Tuning a minibinder against the NTR domain of complement C4

The target is the NTR domain of bovine complement C4: CPRQRRALERGQQDLEGYRMKFACYSPRVDYGFQVKVLREDSRAAFRLFETRITQVLHFTKDARATADQTRNFLVRASCRLQLEPGKEYLIMGLDGATYDLKGDPQYLLDSNSWIEEMPSERMCQSTRHRTPCAQLNSFLQEYGTQGC

The starting design is a helical minibinder of 86 residues: MSNAEKGKKYFDQLAKLLAKQSPELFHEMKLLKKDVAGLDEEERYEDYYDFLSNMQKYLEDNPEALSLLKKARKYFKKARDEARAQ

Here is the predicted structure of the unmutated complex.
């Protein structure tokens, strides 16, 4: 099951350097997106998160991925992952060549997925969160422009 | 045949039945097989069991599918219990 990483949570491990290591070395991810969750749907065995891409960081197989497009992410219903409508997330992982019934790409979330809630601009203005936010933004800028 | 092999047999028969009758459920069965392939045996069989338990309510009006589902679920439960005992 996938695990959400929370850099801003009290007692949470410092994520500096770990995002780049995950994206590039264990194994190199097939995609990296910033997404806004629009809604969640239940299926028989999967929970589906309909998202809007806010930024594309990387892709190898989903050549049509661009900002403002919709992409679906799925997780097994037995997993305890919670993604809230209206919130933004950084998601990186292996795409697995998974498609919906219409032939559009969709993404299975599992233990090989990086899932991290994006902090709000307001949260990042606090002294407590300034450093974690700066680290996340540095990763997004570096990875999004230079890749691995 | 082992309990895992029997579970898979009935799971595949159920998938064949649903391929035309319920394309969405068939698609989820395929996704489950792909998603659990990398898990150890106990986790994989438990996830098959949980999936079939959740799917039962979508097949209440389909006795043939329910029969196959109940058989697959039974054998995956047994396979899970065997893997736990090891």

The target site spans several strands and their neighboring loops. It mixes hydrophobic residues (Ala44, Ala45, Phe46, Leu74, Leu101, Leu108) with charged ones (Arg43, Arg76, Asp95, Asp100) and polar ones (Ser78, Thr98, Tyr99, Gln106). All structures and binding outcomes here are predicted, not measured.

Each candidate makes a few changes to the current lead, the best design so far. At first that is the starting design, which cannot be placed on the target with confidence.

The first candidate carries H27Y, E28W and D35A, and its affinity is estimated to be higher than the starting design's. Helix 2, which holds all three changes, now settles onto the site. Its Tyr27 rests against the target's Asp100 and hydrogen-bonds to Gln106. Binder Trp28 lies across target Arg43, Ala44, Phe46 and Leu74, while binder Ala35 fits against target Phe46, Arg76 and Leu108. Replacing two acids with nonpolar side chains probably suits this greasy patch, since burying charge is costly. This becomes the current lead.

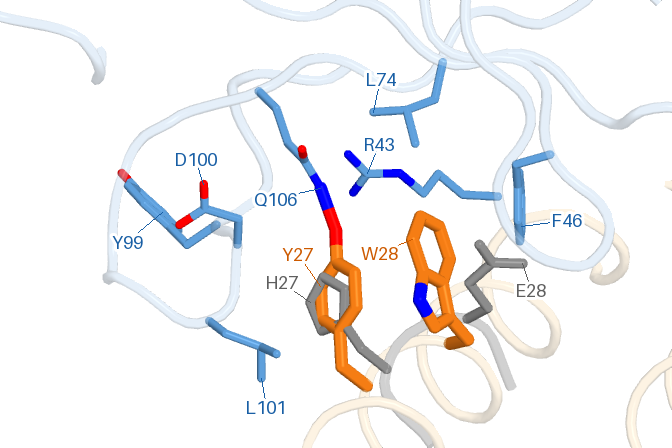
E28W and H27Y, with old side chains in gray, new ones in orange, and target residues including Phe46, Leu74, Asp100 and Gln106 in blue. In every panel, a dashed line is a polar contact in that particular model; the text counts only contacts that most of the models share.

The W28V, L31Y, K34T and E43D candidate is predicted to lose a great deal of affinity. No reliable pose remains. In the current lead, Trp28 and Leu31 both touch target Phe46, Lys34 leans on target Leu108, and Glu43 pairs with target Arg76. Any of these could be the critical loss.

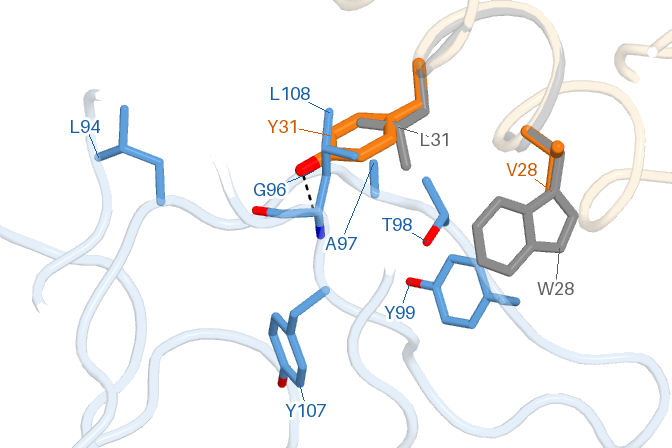
L31Y and W28V near target Thr98, Tyr99 and Leu108, with the old binder overlaid on the new pose.

For Y27G with W28I, the prediction is that binding is sharply down. Again the binder finds no definite placement. Glycine has no side chain to reach target Gln106 and tends to loosen helices, while isoleucine probably covers too little of the surface under the tryptophan.

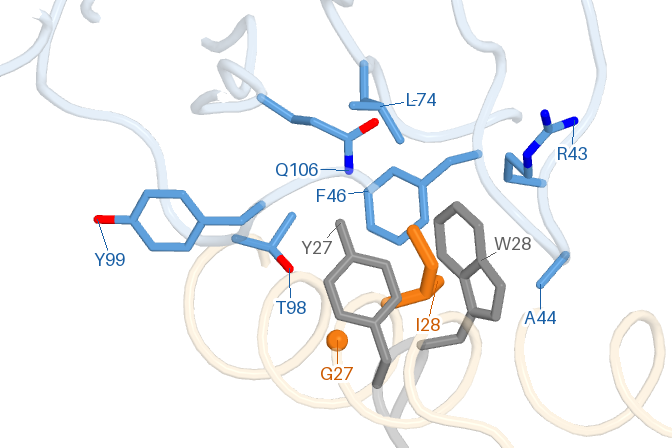
W28I and Y27G beside target Arg43, Phe46, Leu74 and Gln106.

With A19K, N54K and A83V, the binder is expected to bind about as before. These positions, on helices 1, 3 and 4, make no lasting contact with the target before or after. The current lead stays.

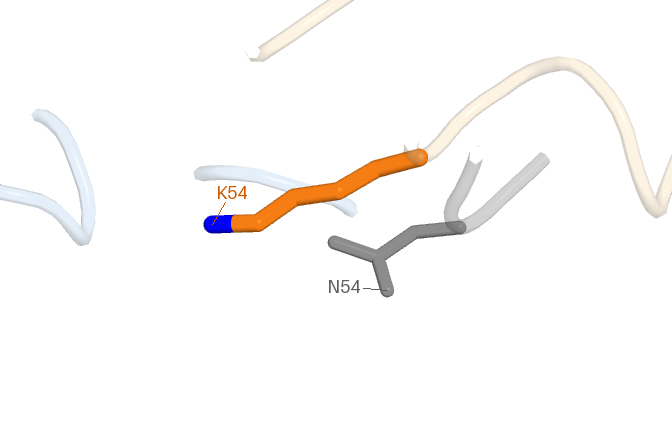
N54K, with no target residue near enough to show.

The affinity of the L25I, E43Q, R44D and N54K candidate is estimated to exceed the current lead's. On binder helix 3, Glu43 gives up its salt bridge to target Arg76, and the new Gln43 sits against target Ser78. The bridge passes to binder Asp44, which replaces an arginine that had no steady contact. Removing a positive charge near Arg76 plausibly helps, though no change is tested alone. The binder's Lys54 only grazes target Ala44, and its Ile25 stays off the interface. All four changes carry forward.

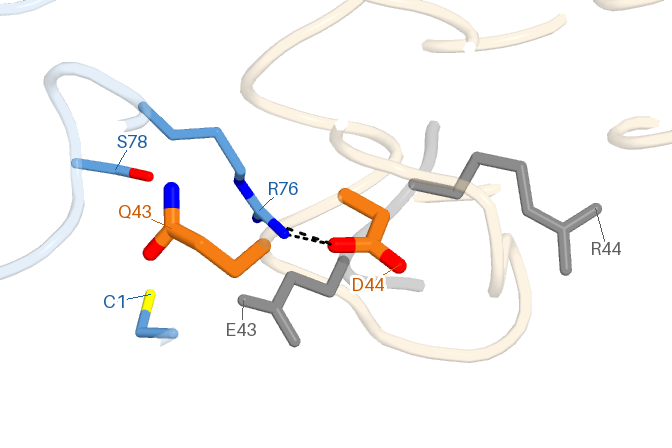
E43Q and R44D with target Cys1, Arg76 and Ser78.

Combining P23Y, L31E and K34V is predicted to cost much of the affinity. The pose becomes uncertain. Binder Leu31 had been lying on target Phe46 and Leu108, likely a poor home for a carboxylate. Valine may also be too short to follow binder Lys34 across target Thr98 and Leu108. Binder Pro23 had only brushed target Leu101.

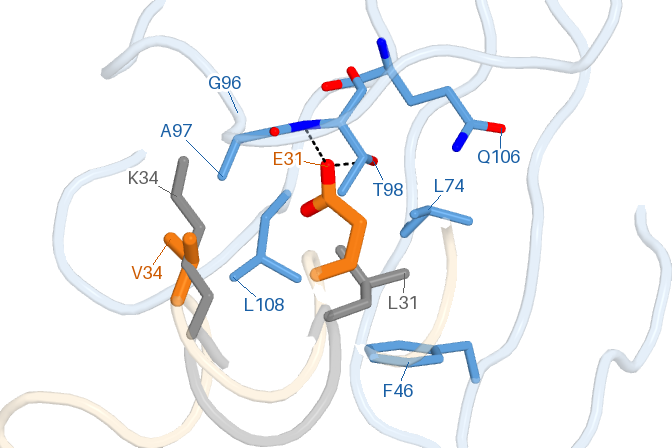
L31E and K34V near target Phe46, Thr98 and Leu108.

For F26H, W28E and S53T, computed binding is far down. The binder has no dependable pose. Its Phe26 and Ser53 had no regular target contacts, so suspicion falls on W28E, which swaps a broad ring for a charge beside target Phe46 and Leu74.

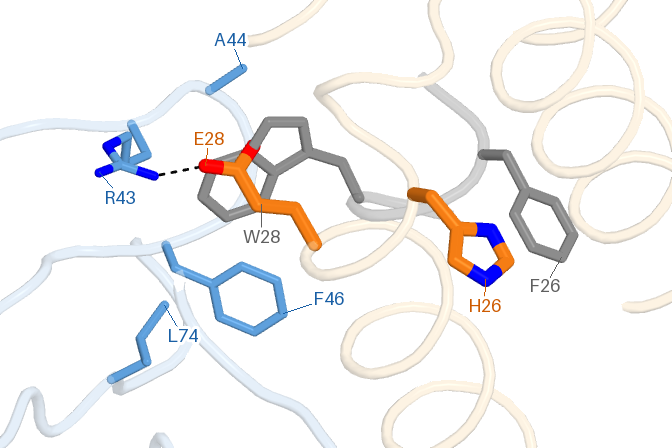
W28E and F26H with target Arg43, Ala44, Phe46 and Leu74.

Given F11Y, P23K, W28L and A37E, the binder is expected to bind less readily. Its Leu28 keeps hold of target Phe46 but misses Arg43, Ala44 and Leu74, and binder Tyr27 loses its contacts too. The other changed positions touch the target faintly or not at all. This suggests that position 28 needs breadth as well as hydrophobicity.

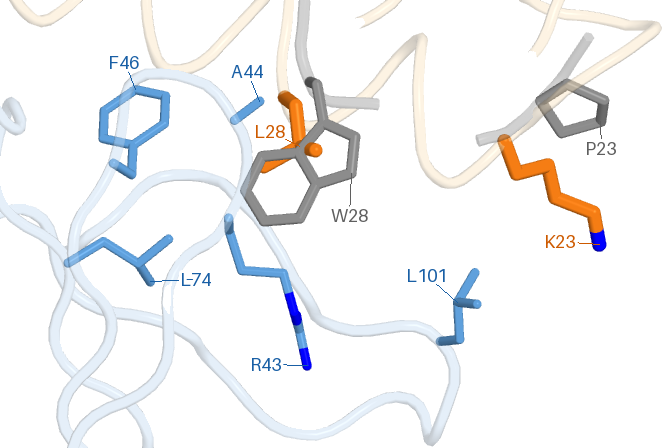
W28L and P23K with target Arg43, Phe46, Leu74 and Leu101.

The Y27F, A35F and D47Y candidate has an estimated affinity far below the current lead's. No convincing pose emerges, and each change offers a possible reason. Binder Phe27 lacks the hydroxyl that presumably bonds to target Gln106, and binder Phe35 may crowd a spot where alanine fits. Losing binder Asp47 removes a salt bridge to target Arg76 and a hydrogen bond to Ser78.

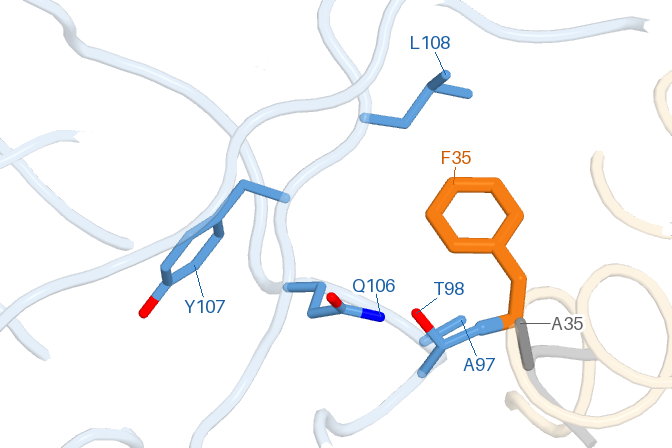
A35F near target Thr98, Gln106 and Leu108, with the old binder overlaid on the new pose.

The F26H, D40T and Y58K candidate is predicted to gain affinity. None of these positions engages the target steadily, so the contacts do not explain why. It becomes the current lead, and its tolerance of F26H strengthens the earlier case against W28E.

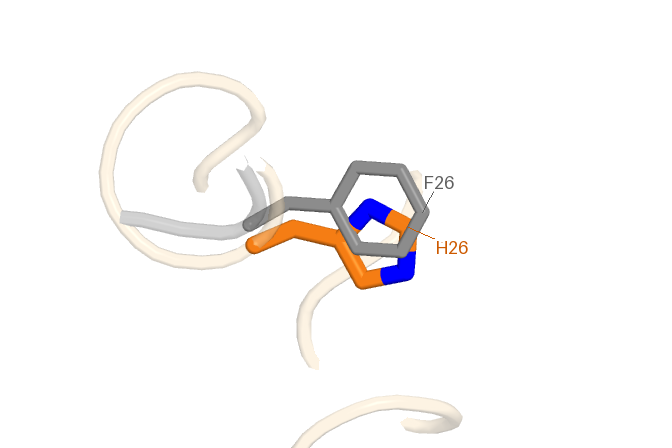
F26H, with no target residue in range.

For Y27H, W28E, A35D and Q43E, which restore four starting residues, modelled binding is steeply down. New polar contacts do form: binder His27 and Glu28 hydrogen-bond to the target backbone at Tyr99 and Ala45, and binder Asp35 pairs with target Arg76. But the tryptophan's packing is gone, along with the bonds from Tyr27 to target Gln106 and from Gln43 to target Ser78. The new contacts apparently cannot compensate, perhaps because charged groups must shed water to make them.

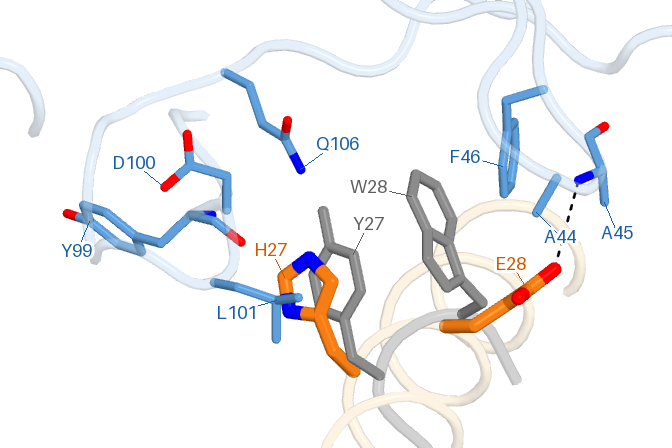
Y27H and W28E beside target Ala45, Phe46, Tyr99 and Gln106.

With K8S, V36T, Q43E and N62D, the binder is predicted to bind less readily. Its Thr36 touches target Arg76 as valine did, and positions 8 and 62 are off the interface. The clearest difference is at binder position 43, where glutamate trades glutamine's hydrogen bonds with target Ser78 for a backbone bond to Arg76. An amide can donate a hydrogen bond and a carboxylate cannot, which may account for the drop.

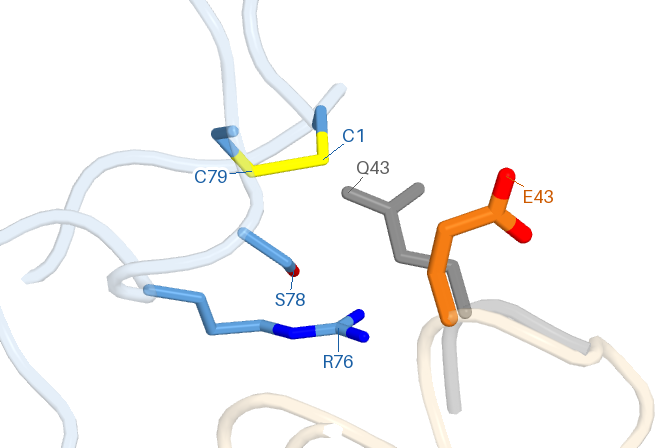
Q43E with target Cys1, Arg76, Ser78 and Cys79.

The estimated affinity of the K78E and A83V candidate is close to the current lead's. Both changes lie on helix 4 without any persistent target contact, and the candidate is set aside.

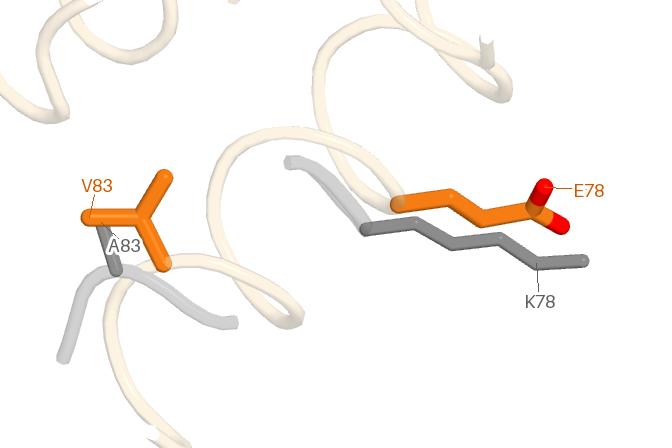
K78E and A83V, with no target residue close enough to draw.

The Y27H, W28L, V36T and Q43E candidate is expected to lose affinity by a wide margin. Binder His27 still meets target Asp100 and Leu101 but makes no bond to Gln106, and binder Leu28 reaches only target Arg43. V36T and Q43E behave as they did earlier, so the deeper fall likely comes from shrinking the two aromatic residues.

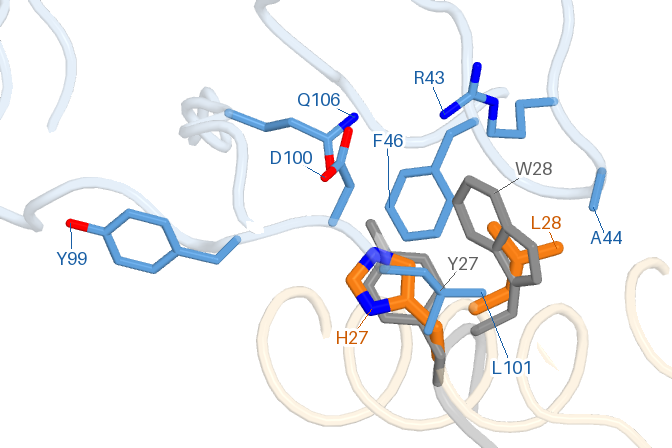
Y27H and W28L near target Arg43, Phe46, Asp100 and Gln106.

For L32F, Q43G and K54I, predicted binding is down. Binder Phe32 keeps leucine's contact with target Phe46, and binder Ile54 exchanges a hydrogen bond to the backbone of target Ala44 for packing against Ala44 and Ala45. Binder Gly43, however, lets go of target Ser78, while the binder's Val36 and Asp44 part from target Arg76. Those losses seem to outweigh the added packing.

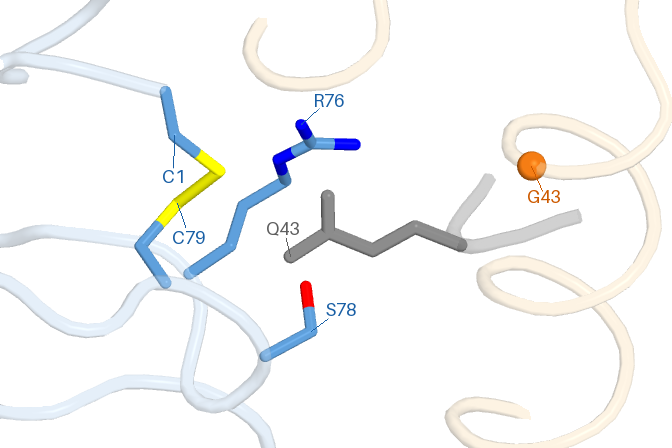
Q43G with target Cys1, Arg76, Ser78 and Cys79.

Carrying E46Q and A83V, the binder is computed to bind more readily. Neither Gln46 on its helix 3 nor Val83 on helix 4 holds a target contact, so the cause is unclear. A83V has appeared in two neutral candidates, which points toward E46Q without proving it. Both changes join the current lead.

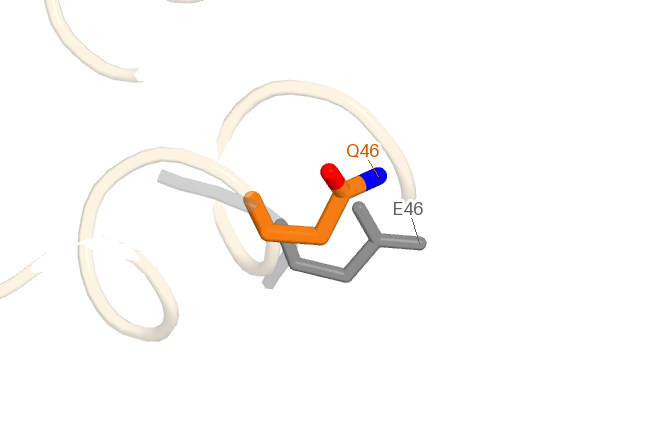
E46Q, with no target residue near enough to show.

With S22N and K70L, affinity is estimated to be lower than the current lead's. These loop and helix 4 positions sit outside the interface, yet binder Lys34 loses its salt bridge to target Asp95 and binder Val36 slips off target Arg76. The effect is presumably indirect, and neither change is kept.

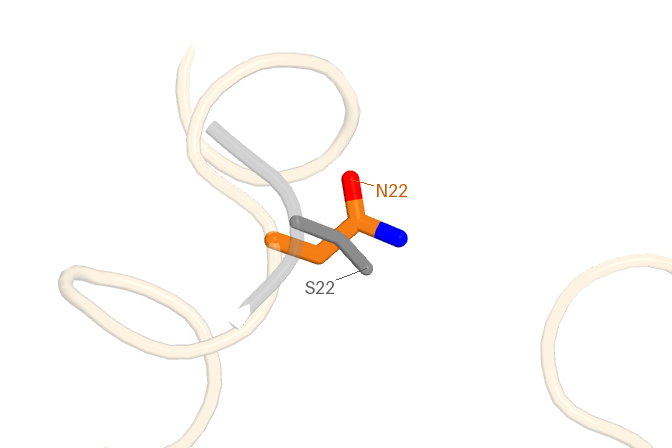
S22N, with no target residue in range.

The best design overall is the candidate that adds E46Q and A83V to the earlier H27Y, E28W, D35A, L25I, E43Q, R44D, N54K, F26H, D40T and Y58K. It is predicted to bind far better than the start, although its modelled interface earns only moderate confidence.

Its sequence is: MSNAEKGKKYFDQLAKLLAKQSPEIHYWMKLLKKAVAGLTEEQDYQDYYDFLSKMQKKLEDNPEALSLLKKARKYFKKARDEVRAQ

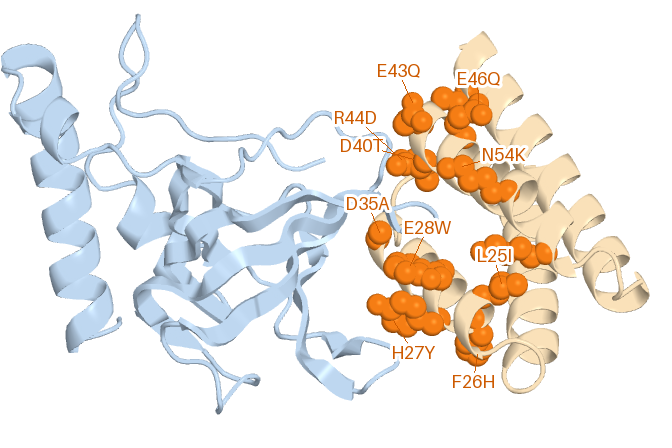
The whole final complex, with the target in pale blue, the binder in pale orange, and side chains that differ from the start as orange spheres.

Against this target, the predictions favor a helix that lays a mostly nonpolar face over Phe46, Leu74 and Leu108. On the binder, that means a broad tryptophan at 28, leucines at 31 and 32, and a small alanine at 35. At the edges, the binder's Tyr27 offers a ring to target Asp100 and Leu101 and a hydrogen bond to Gln106, while its long Lys34 crosses target Thr98 and Leu108 to reach Asp95. On helix 3, the predictions favor acids at 44 and 47 to pair with target Arg76, and a neutral glutamine at 43 beside target Ser78.

Because the changes come in groups, individual preferences remain inferences. Still, the predictions argue against smaller residues at binder positions 27 and 28, acids at 28, 31 or 35, bulk at 35, and glutamate or glycine at 43. Above all, they disfavor giving up the aromatic packing, even when new hydrogen bonds and salt bridges appear in its place.